Nanobody substitutions against a Pirellulaceae carboxypeptidase regulatory-like domain-containing protein

Target sequence: MLPRIWLILLVASSAISLGCTQENSEPTRVDVSGEVMIDGKPLPKGFIYFKTIAEGVIDSTEIVDGKYAGQVEPGSRRVEIVAYRPVSGGTPGMDASEENYIPTKYNLESELTADVLTTGPNTFQFEVTSK

Starting nanobody: EVQLVESGGGLVQPGGSLTLSCAASGSSFRMYSFAWYRQAPGKKRELVAGILPFGSTSYMDSVKGRFTISRDNAKNSVYLQMNSLRAEDTAVYYCAARVNYESINSDDWDYWGQGTLVTVSS

A model of the two together, with the target as the first chain:
């Protein structure tokens, strides 16, 4: 009786090789790139999110000197942009911290979108304002 | 919204180490800033360490070099590694979260855990 149960466990040990069969179930990510401007100038450093809220899918990449490039899932994506600066005045007894200075209309309340295509090209430009 | 559950508290000797965990449930973990607070008996709750969505950290002076805050976006968890523990580190430790807005003061956190007790004594 018990020897037959151990054979089932050996089949479960073979499941390590099942990790190699995931290629068909994993979403393909495609290249995106573009520029982000703040008040008409390149955003020096920040982060851009590509979200599919209904599915909880979030892809992100860094913005450097107004440019970003990364890989994201294709589809109609909600775009959110944030950037951080040192907090003026700080908290006594603590080292410096940072705060997001991009208005909520470009992140928490964003209506920005990107229609990411499976075949590309996927280049999206965004203009944000500090106010 | 997010719900936060701390774990890992306990009794430890001076000079010892302990790792606190904060499990976050809910959506959008990657957009949240997190902090560890602590409150010792008879004292005000104080900010210990904070971490931004992309990993920038901040520490109170008395724990800098001994404590390390970190986050694991794949596990939706935040950690506080506490080394070289001292009796004055005895407190209830709380995990807190907020969406990172431009104007957030130290006591304007949206979500709080229940706390986990750390006792440092011989």
């Amino acid at each position: 009786m018990l020897p037959r149960i151990w054979l089932i466990l050996l089949v479960a040990s073979s499941a390590i090789s099942l990790g190699c069969t995931q290629e068909n179930s994993e979403p393909t990510r495609v290249d995106v790139s573009g520029e982000v401007m703040i008040d008409g100038k390149p955003l020096p450093k920040g982060f851009i999110y590509f979200k599919t809220i209904a599915e909880g899918v979030i892809d992100s990449t860094e913005i450097v000197d107004g440019k970003y490039a990364g890989q994201v899932e294709p589809g109609s994506r909600r775009v959110e942009i944030v950037a951080y600066r040192p907090v003026s005045g700080g908290t006594p007894g603590m080292d410096a911290s940072e705060e997001n200075y991009i208005p909520t209309k470009y992140n928490l309340e964003s209506e920005l979108t990107a229609d990411v295509l499976t075949t590309g090209p996927n280049t999206f430009q965004f203009e944000v304002t500090s106010k | 919204e997010v719900q936060l559950v701390e774990s890992g508290g306990g009794l430890v000797q001076p000079g010892g180490s302990l790792t606190l965990s904060c499990a976050a449930s809910g959506s959008s973990f990657r957009m949240y800033s997190f902090a560890w607070y602590r409150q010792a008996p008879g004292k005000k709750r104080e900010l210990v360490a904070g971490i931004l969505p992309f990993g920038s950290t901040s520490y109170m002076d008395s724990v800098k070099g001994r404590f390390t805050i970190s986050r694991d976006n794949a596990k939706n968890s935040v950690y506080l590694q506490m080394n070289s523990l001292r009796a004055e580190d005895t407190a209830v430790y709380y995990c807190a979260a907020r969406v990172n807005y431009e104007s957030i003061n130290s006591d304007d956190w949206d979500y709080w855990g229940q706390g986990t007790l750390v006792t440092v004594s011989s």

The site on this Pirellulaceae protein combines a strand surface, including Tyr49, Glu80, Val82 and Tyr84, with a mostly loop stretch from Val87 to Glu109. At the start, the binder's CDR2 makes most of the contacts, while its framework residues Leu47, Asp61 and Lys64 meet target Met94, Gly93 and Asp95, respectively. Numbering is sequential along each chain and follows no antibody scheme. All structures and outcomes here are computed predictions, with no experiment behind them.

1. F54Y + S56R. In CDR2, Phe54 rests against target Phe47, Tyr49 and Ser60, and Ser56 hydrogen-bonds to target Glu98. The variant scores far above the starting design and becomes the incumbent. The pose shifts: Tyr54 hydrogen-bonds to target Glu80 amid Tyr49, Val82, Asn107 and Leu108, while Arg56 lies on target Tyr84 and forms a salt bridge with Glu98. Binder Pro53 and Arg30 gain contact with target Leu108, though Arg30 also nears the like-charged target Arg78. Pairing the target's acids with a hydroxyl and a positive charge plausibly explains the gain, but neither substitution is isolated.

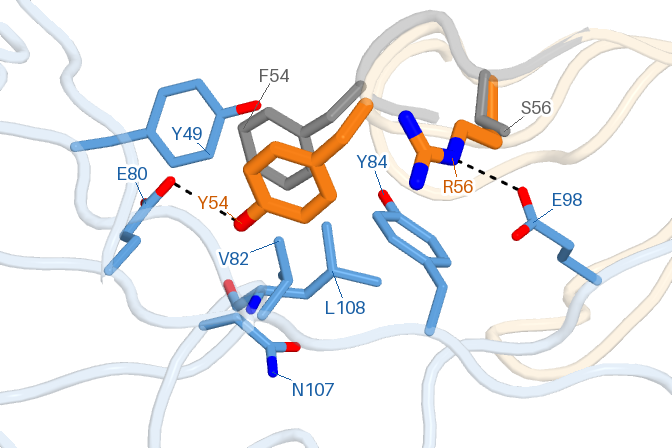
F54Y + S56R, with the old binder laid onto the new pose, old side chains in gray, new ones in orange, and target residues including Tyr49, Glu80, Tyr84 and Glu98 in blue. Here and below, any dashes link polar atoms that lie close in one sampled model; the discussion ignores those that don't recur across predictions.

2. Y54F + Y101H. Tyr54 holds the hydrogen bond to target Glu80, and binder Tyr101 in CDR3 only grazes target Asn100 and Thr104. Predicted affinity is far lower, and no reliable complex emerges. Phenylalanine keeps the ring but lacks the hydroxyl that serves Glu80, a likely cost, although His101 may contribute.

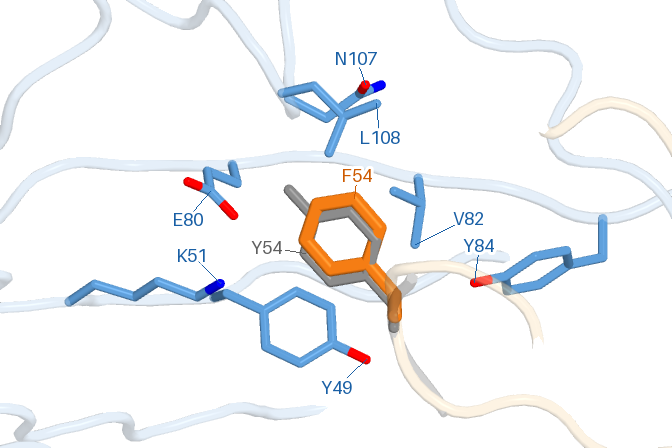
Y54F among target Tyr49, Glu80, Val82 and Leu108.

3. P53L + Y59F. In CDR2, Pro53 sits against target Leu108, and the backbone of Tyr59 hydrogen-bonds to target Asp95. The pair scores far below the incumbent, leaving the binder's placement uncertain. Losing proline may loosen the loop. Phenylalanine could make the same backbone bonds, so the contacts do not explain any cost at position 59.

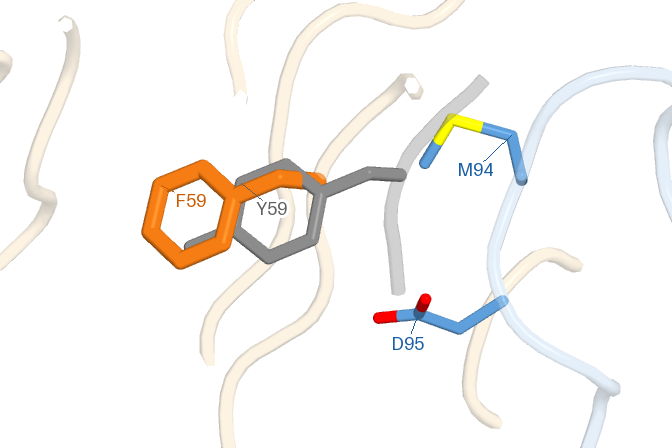
Y59F beside target Met94 and Asp95.

4. M31L + N100L. Met31 in CDR1 brushes target Leu108 and Glu109, while binder Asn100 in CDR3 has no consistent partner. These substitutions are expected to help, and both are carried forward. Both leucines now press against target Leu108, and Leu100 also reaches target Glu109. Fuller nonpolar cover of the target's leucine is the probable benefit.

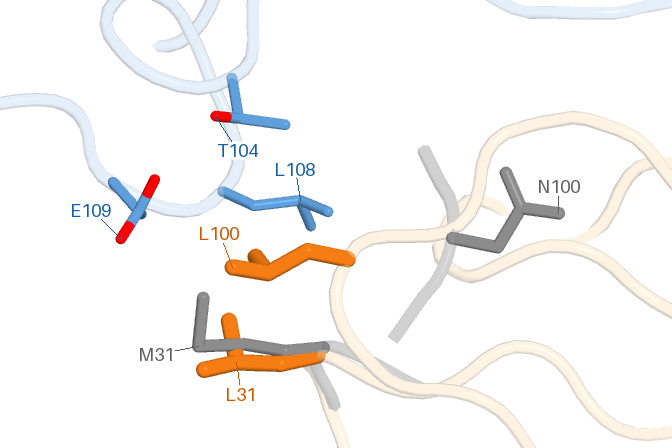
M31L + N100L near target Thr104, Leu108 and Glu109, with the old binder laid onto the new pose.

5. S103P + N105Q. Both CDR3 residues make only glancing contact, Ser103 with target Val87, Glu98 and Glu99, and Asn105 with target Val87, Thr91 and Ser97. The variant scores far below the incumbent and has no dependable pose. Such light contacts hardly explain the drop. Proline may force an unsuitable bend on the loop.

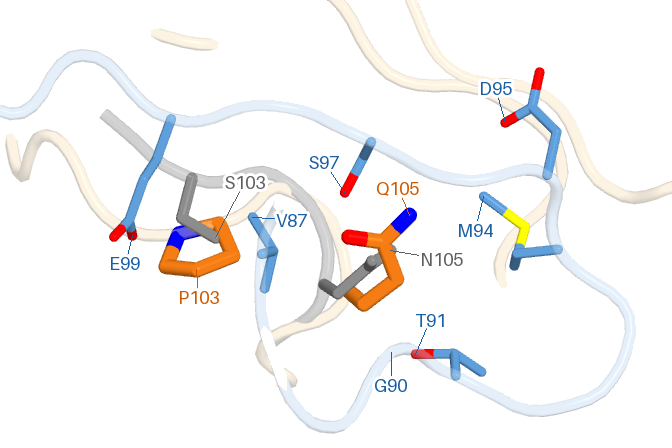
S103P + N105Q near target Val87, Thr91 and Glu99, with the variant laid onto the earlier pose.

6. L52I + L100I. Leu52 in CDR2 leans on target Tyr84, and Leu100 on target Leu108 and Glu109. The change is expected to hurt greatly, and the binder cannot be placed with confidence. Isoleucine is similarly nonpolar but branches nearer the backbone, suggesting that shape matters at one or both positions.

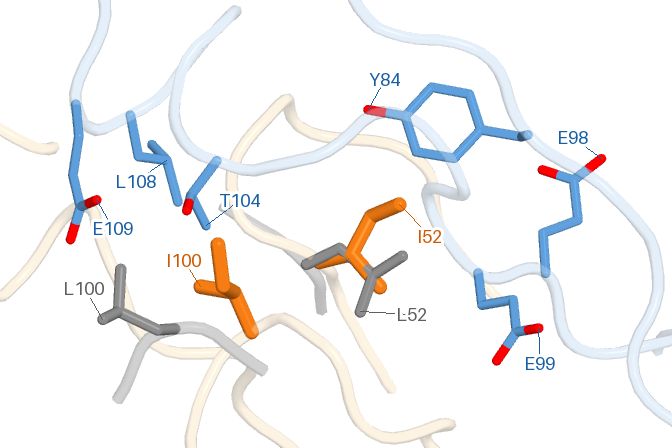
L52I + L100I with target Tyr84, Leu108 and Glu109.

7. R30I + P53L. Arg30 in CDR1 lies near the positive target Arg78, and Pro53 contacts target Leu108. Predicted affinity is lower, so the incumbent stays. Ile30 finds target Ile53, Gly56 and Ile58, but binder Leu53 only skims target Lys51 and Leu108. Leu31 trades target Leu108 for Ile53, Leu100 leaves target Glu109, and Glu102 loses its backbone bond to target Asn100. These losses appear to outweigh the new contacts.

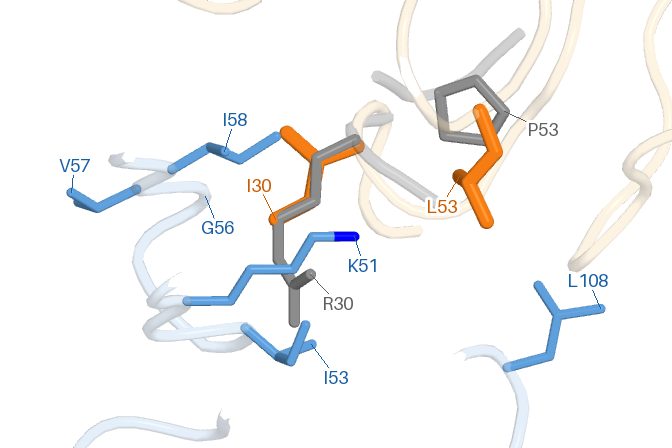
R30I + P53L near target Ile53, Ile58 and Leu108, with the old binder laid onto the new pose.

8. Y59H + S103L. Tyr59 bonds through its backbone to target Asp95, and Ser103 lightly touches target Val87, Glu98 and Glu99. The result scores far below the incumbent, without a trustworthy pose. The tyrosine ring may support the local backbone, or leucine may crowd CDR3; the contacts do not settle it.

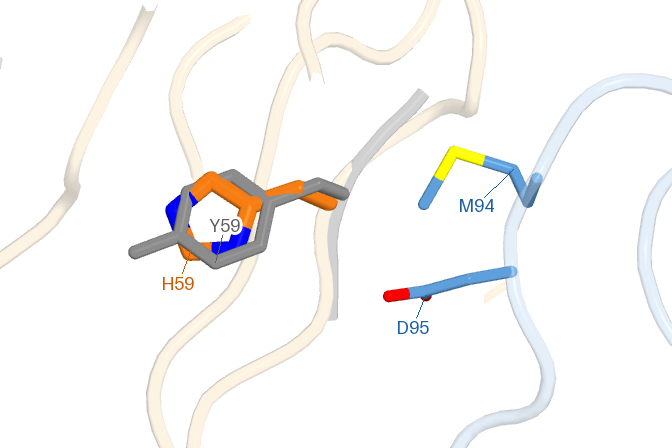
Y59H beside target Met94 and Asp95, with the variant laid onto the earlier pose.

9. S58G + L100E. Ser58 in CDR2 hydrogen-bonds to target Asp95, and Leu100 covers target Leu108 and Glu109. Predicted affinity is much lower, with no clear binding arrangement. Glycine removes the hydroxyl, while glutamate would put a negative charge beside Glu109 in place of nonpolar packing. Either could be responsible.

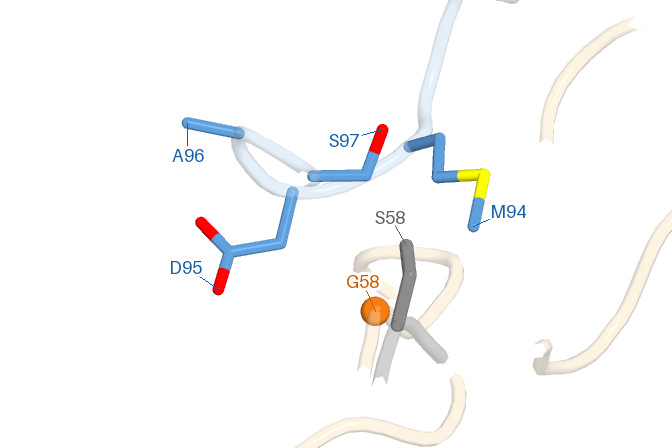
S58G alongside target Met94, Asp95, Ala96 and Ser97.

10. R30D + Y59P. Arg30 neighbors target Arg78, and Tyr59 pairs its backbone with that of target Asp95. Together the substitutions are expected to hurt badly, and the modelled complex is unreliable. Aspartate might suit Arg78, but proline lacks a backbone NH and probably disrupts the pairing with Asp95.

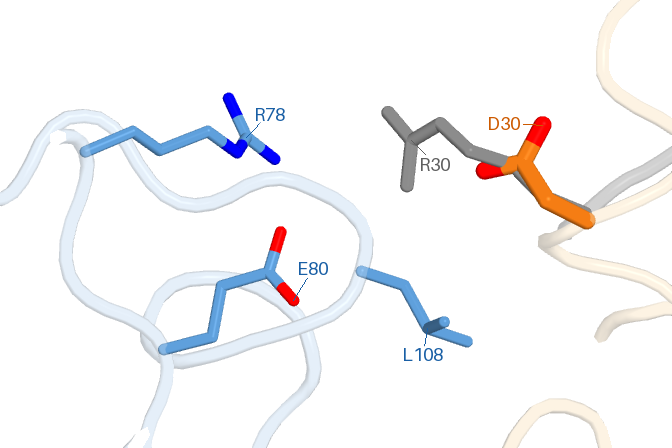
R30D near target Arg78, Glu80 and Leu108, with the variant laid onto the earlier pose.

11. R56G + E102D. Arg56 engages target Tyr84 and Glu98, while Glu102 in CDR3 lies against target Asn100, bonded backbone to backbone. This design scores far below the incumbent and yields no convincing pose. Glycine can supply neither the packing nor the salt bridge, a likely cause, though the shorter Asp102 may add to the loss.

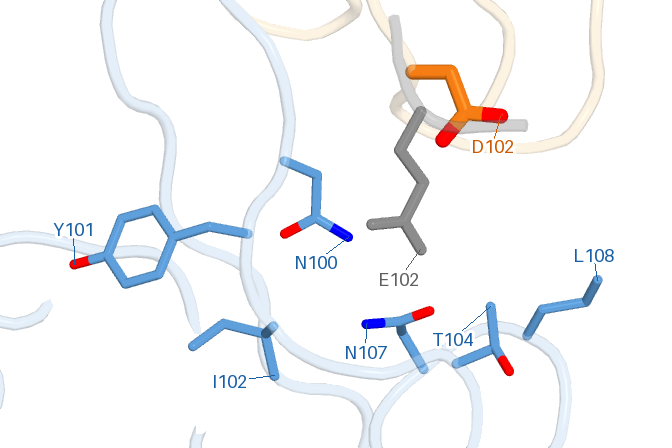
E102D with target Asn100, Tyr101 and Thr104.

12. P53L + S103R. Pro53 rests on target Leu108, and Ser103 sits at the fringe of target Val87, Glu98 and Glu99. Predicted affinity is far lower. Arg103 forms a salt bridge with target Glu99 and Leu53 still meets target Leu108, but Leu31 loses its packing on Leu108, as does Lys64 on target Asp95. Those losses may matter, yet the contacts do not explain so large a drop.

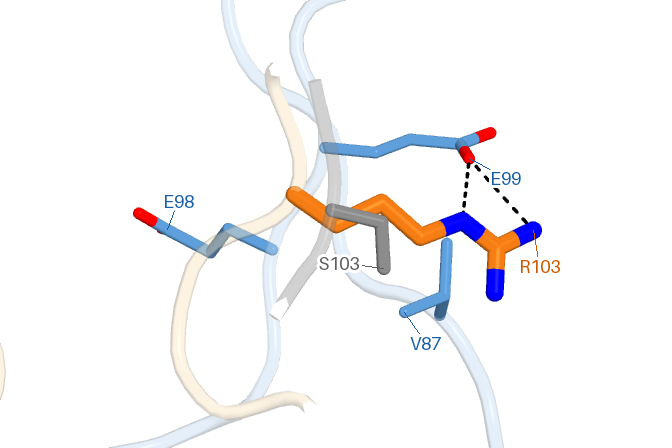
S103R near target Val87, Glu98 and Glu99.

13. Y101S + N105T. Binder Tyr101 has no stable target contact, and Asn105 grazes target Val87, Thr91 and Ser97. The pair scores above the incumbent and replaces it. Ser101 still has no regular partner and Thr105 merely brushes target Thr91, but Ser103 now settles against target Glu99. The benefit may be indirect, through the shape of CDR3.

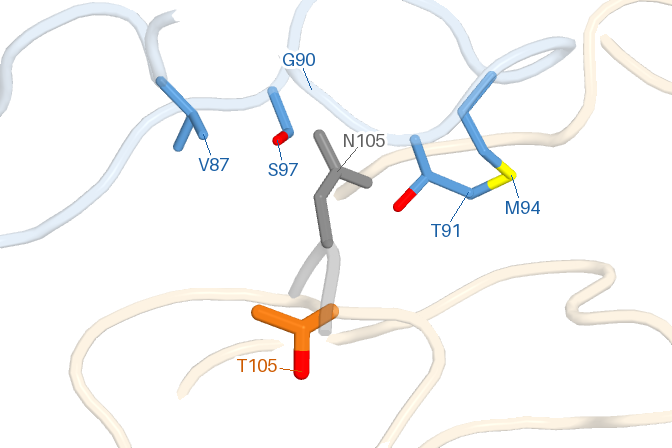
N105T near target Val87, Thr91 and Ser97.

14. E102R + S106T. Glu102 shares a backbone hydrogen bond with target Asn100, and Ser106 in CDR3 just reaches target Thr91. Predicted affinity is higher, and both substitutions are kept. Arg102 retains that bond, adds hydrogen bonds to the backbone of target Asn100 and Tyr101, and lies against both and Thr104. Thr106 only skims target Thr91 and Pro92. A long hydrogen-bond donor seems to suit this loop's carbonyls, although arginine is not tested alone.

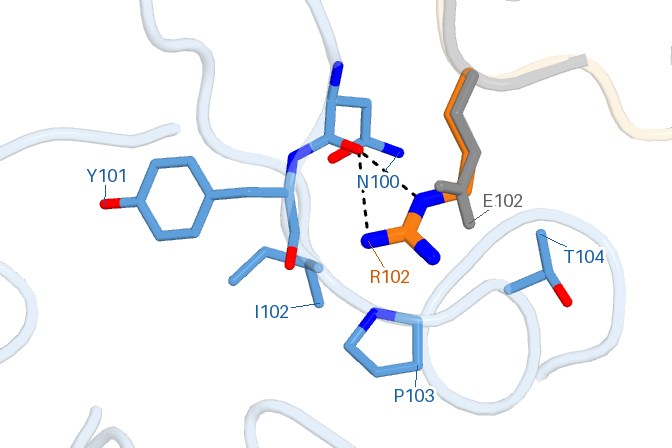
E102R with target Asn100, Tyr101 and Thr104.

15. L31V + L100F. Both binder leucines contact target Leu108, and Leu100 also meets target Glu109. The variant scores below the incumbent and is set aside. Val31 and Phe100 keep the same partners, so the contacts give no clear reason. The shorter branch or the rigid ring may fit less closely.

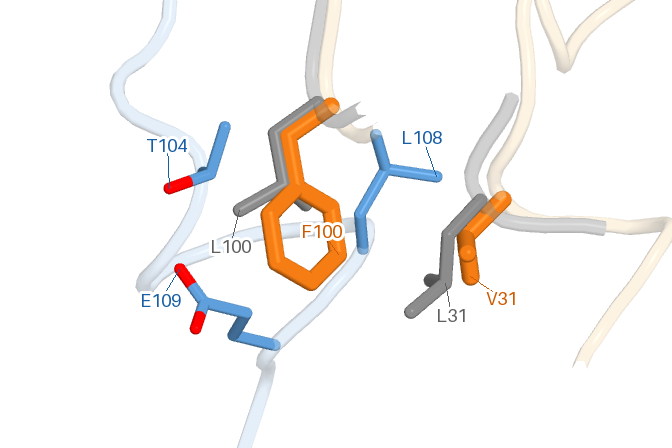
L31V + L100F near target Thr104, Leu108 and Glu109.

The best design is the incumbent from step 14, carrying M31L + F54Y + S56R + N100L + Y101S + E102R + N105T + S106T. It scores far above the start, and its interface is predicted with confidence.

Final nanobody: EVQLVESGGGLVQPGGSLTLSCAASGSSFRLYSFAWYRQAPGKKRELVAGILPYGRTSYMDSVKGRFTISRDNAKNSVYLQMNSLRAEDTAVYYCAARVLSRSITTDDWDYWGQGTLVTVSS

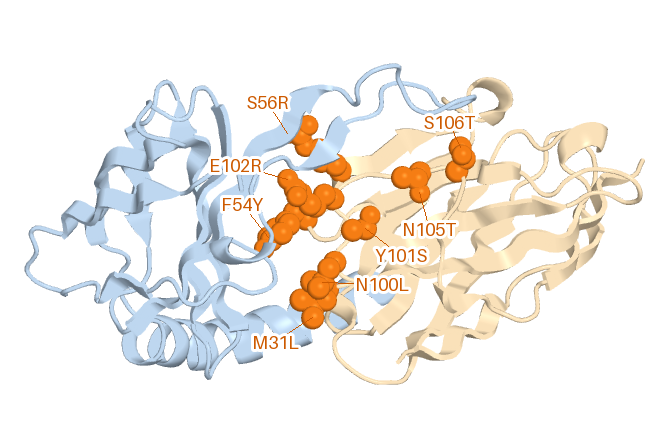
The whole final complex, with the target in pale blue, the binder in pale orange and side chains that differ from the start as orange spheres.

The predictions favor a binder whose CDR2 combines packing with polar partners for the target's acids: tyrosine at 54 for target Glu80 and its neighbors, and arginine at 56 for target Tyr84 and Glu98. They favor nonpolar cover of target Leu108 by binder Leu31, Pro53 and Leu100. In CDR3, they favor arginine at 102 along the backbone of target Asn100 and Tyr101, accompanied by small polar residues at binder positions 101, 103, 105 and 106. Binder Leu47, Tyr59, Asp61 and Lys64 hold the target's Gly93 to Asp95 segment through nonpolar contact, backbone bonds and a salt bridge.

What to avoid is less certain, because every substitution comes paired with another. The predictions disfavor designs that strip the hydroxyl from 54 or 58, remove the side chain at 56, put an acid at 100, or reshape the leucines at 31, 52 and 100. Every variant that replaces Pro53, Tyr59 or Ser103 has lower predicted affinity, so those binder residues are best retained.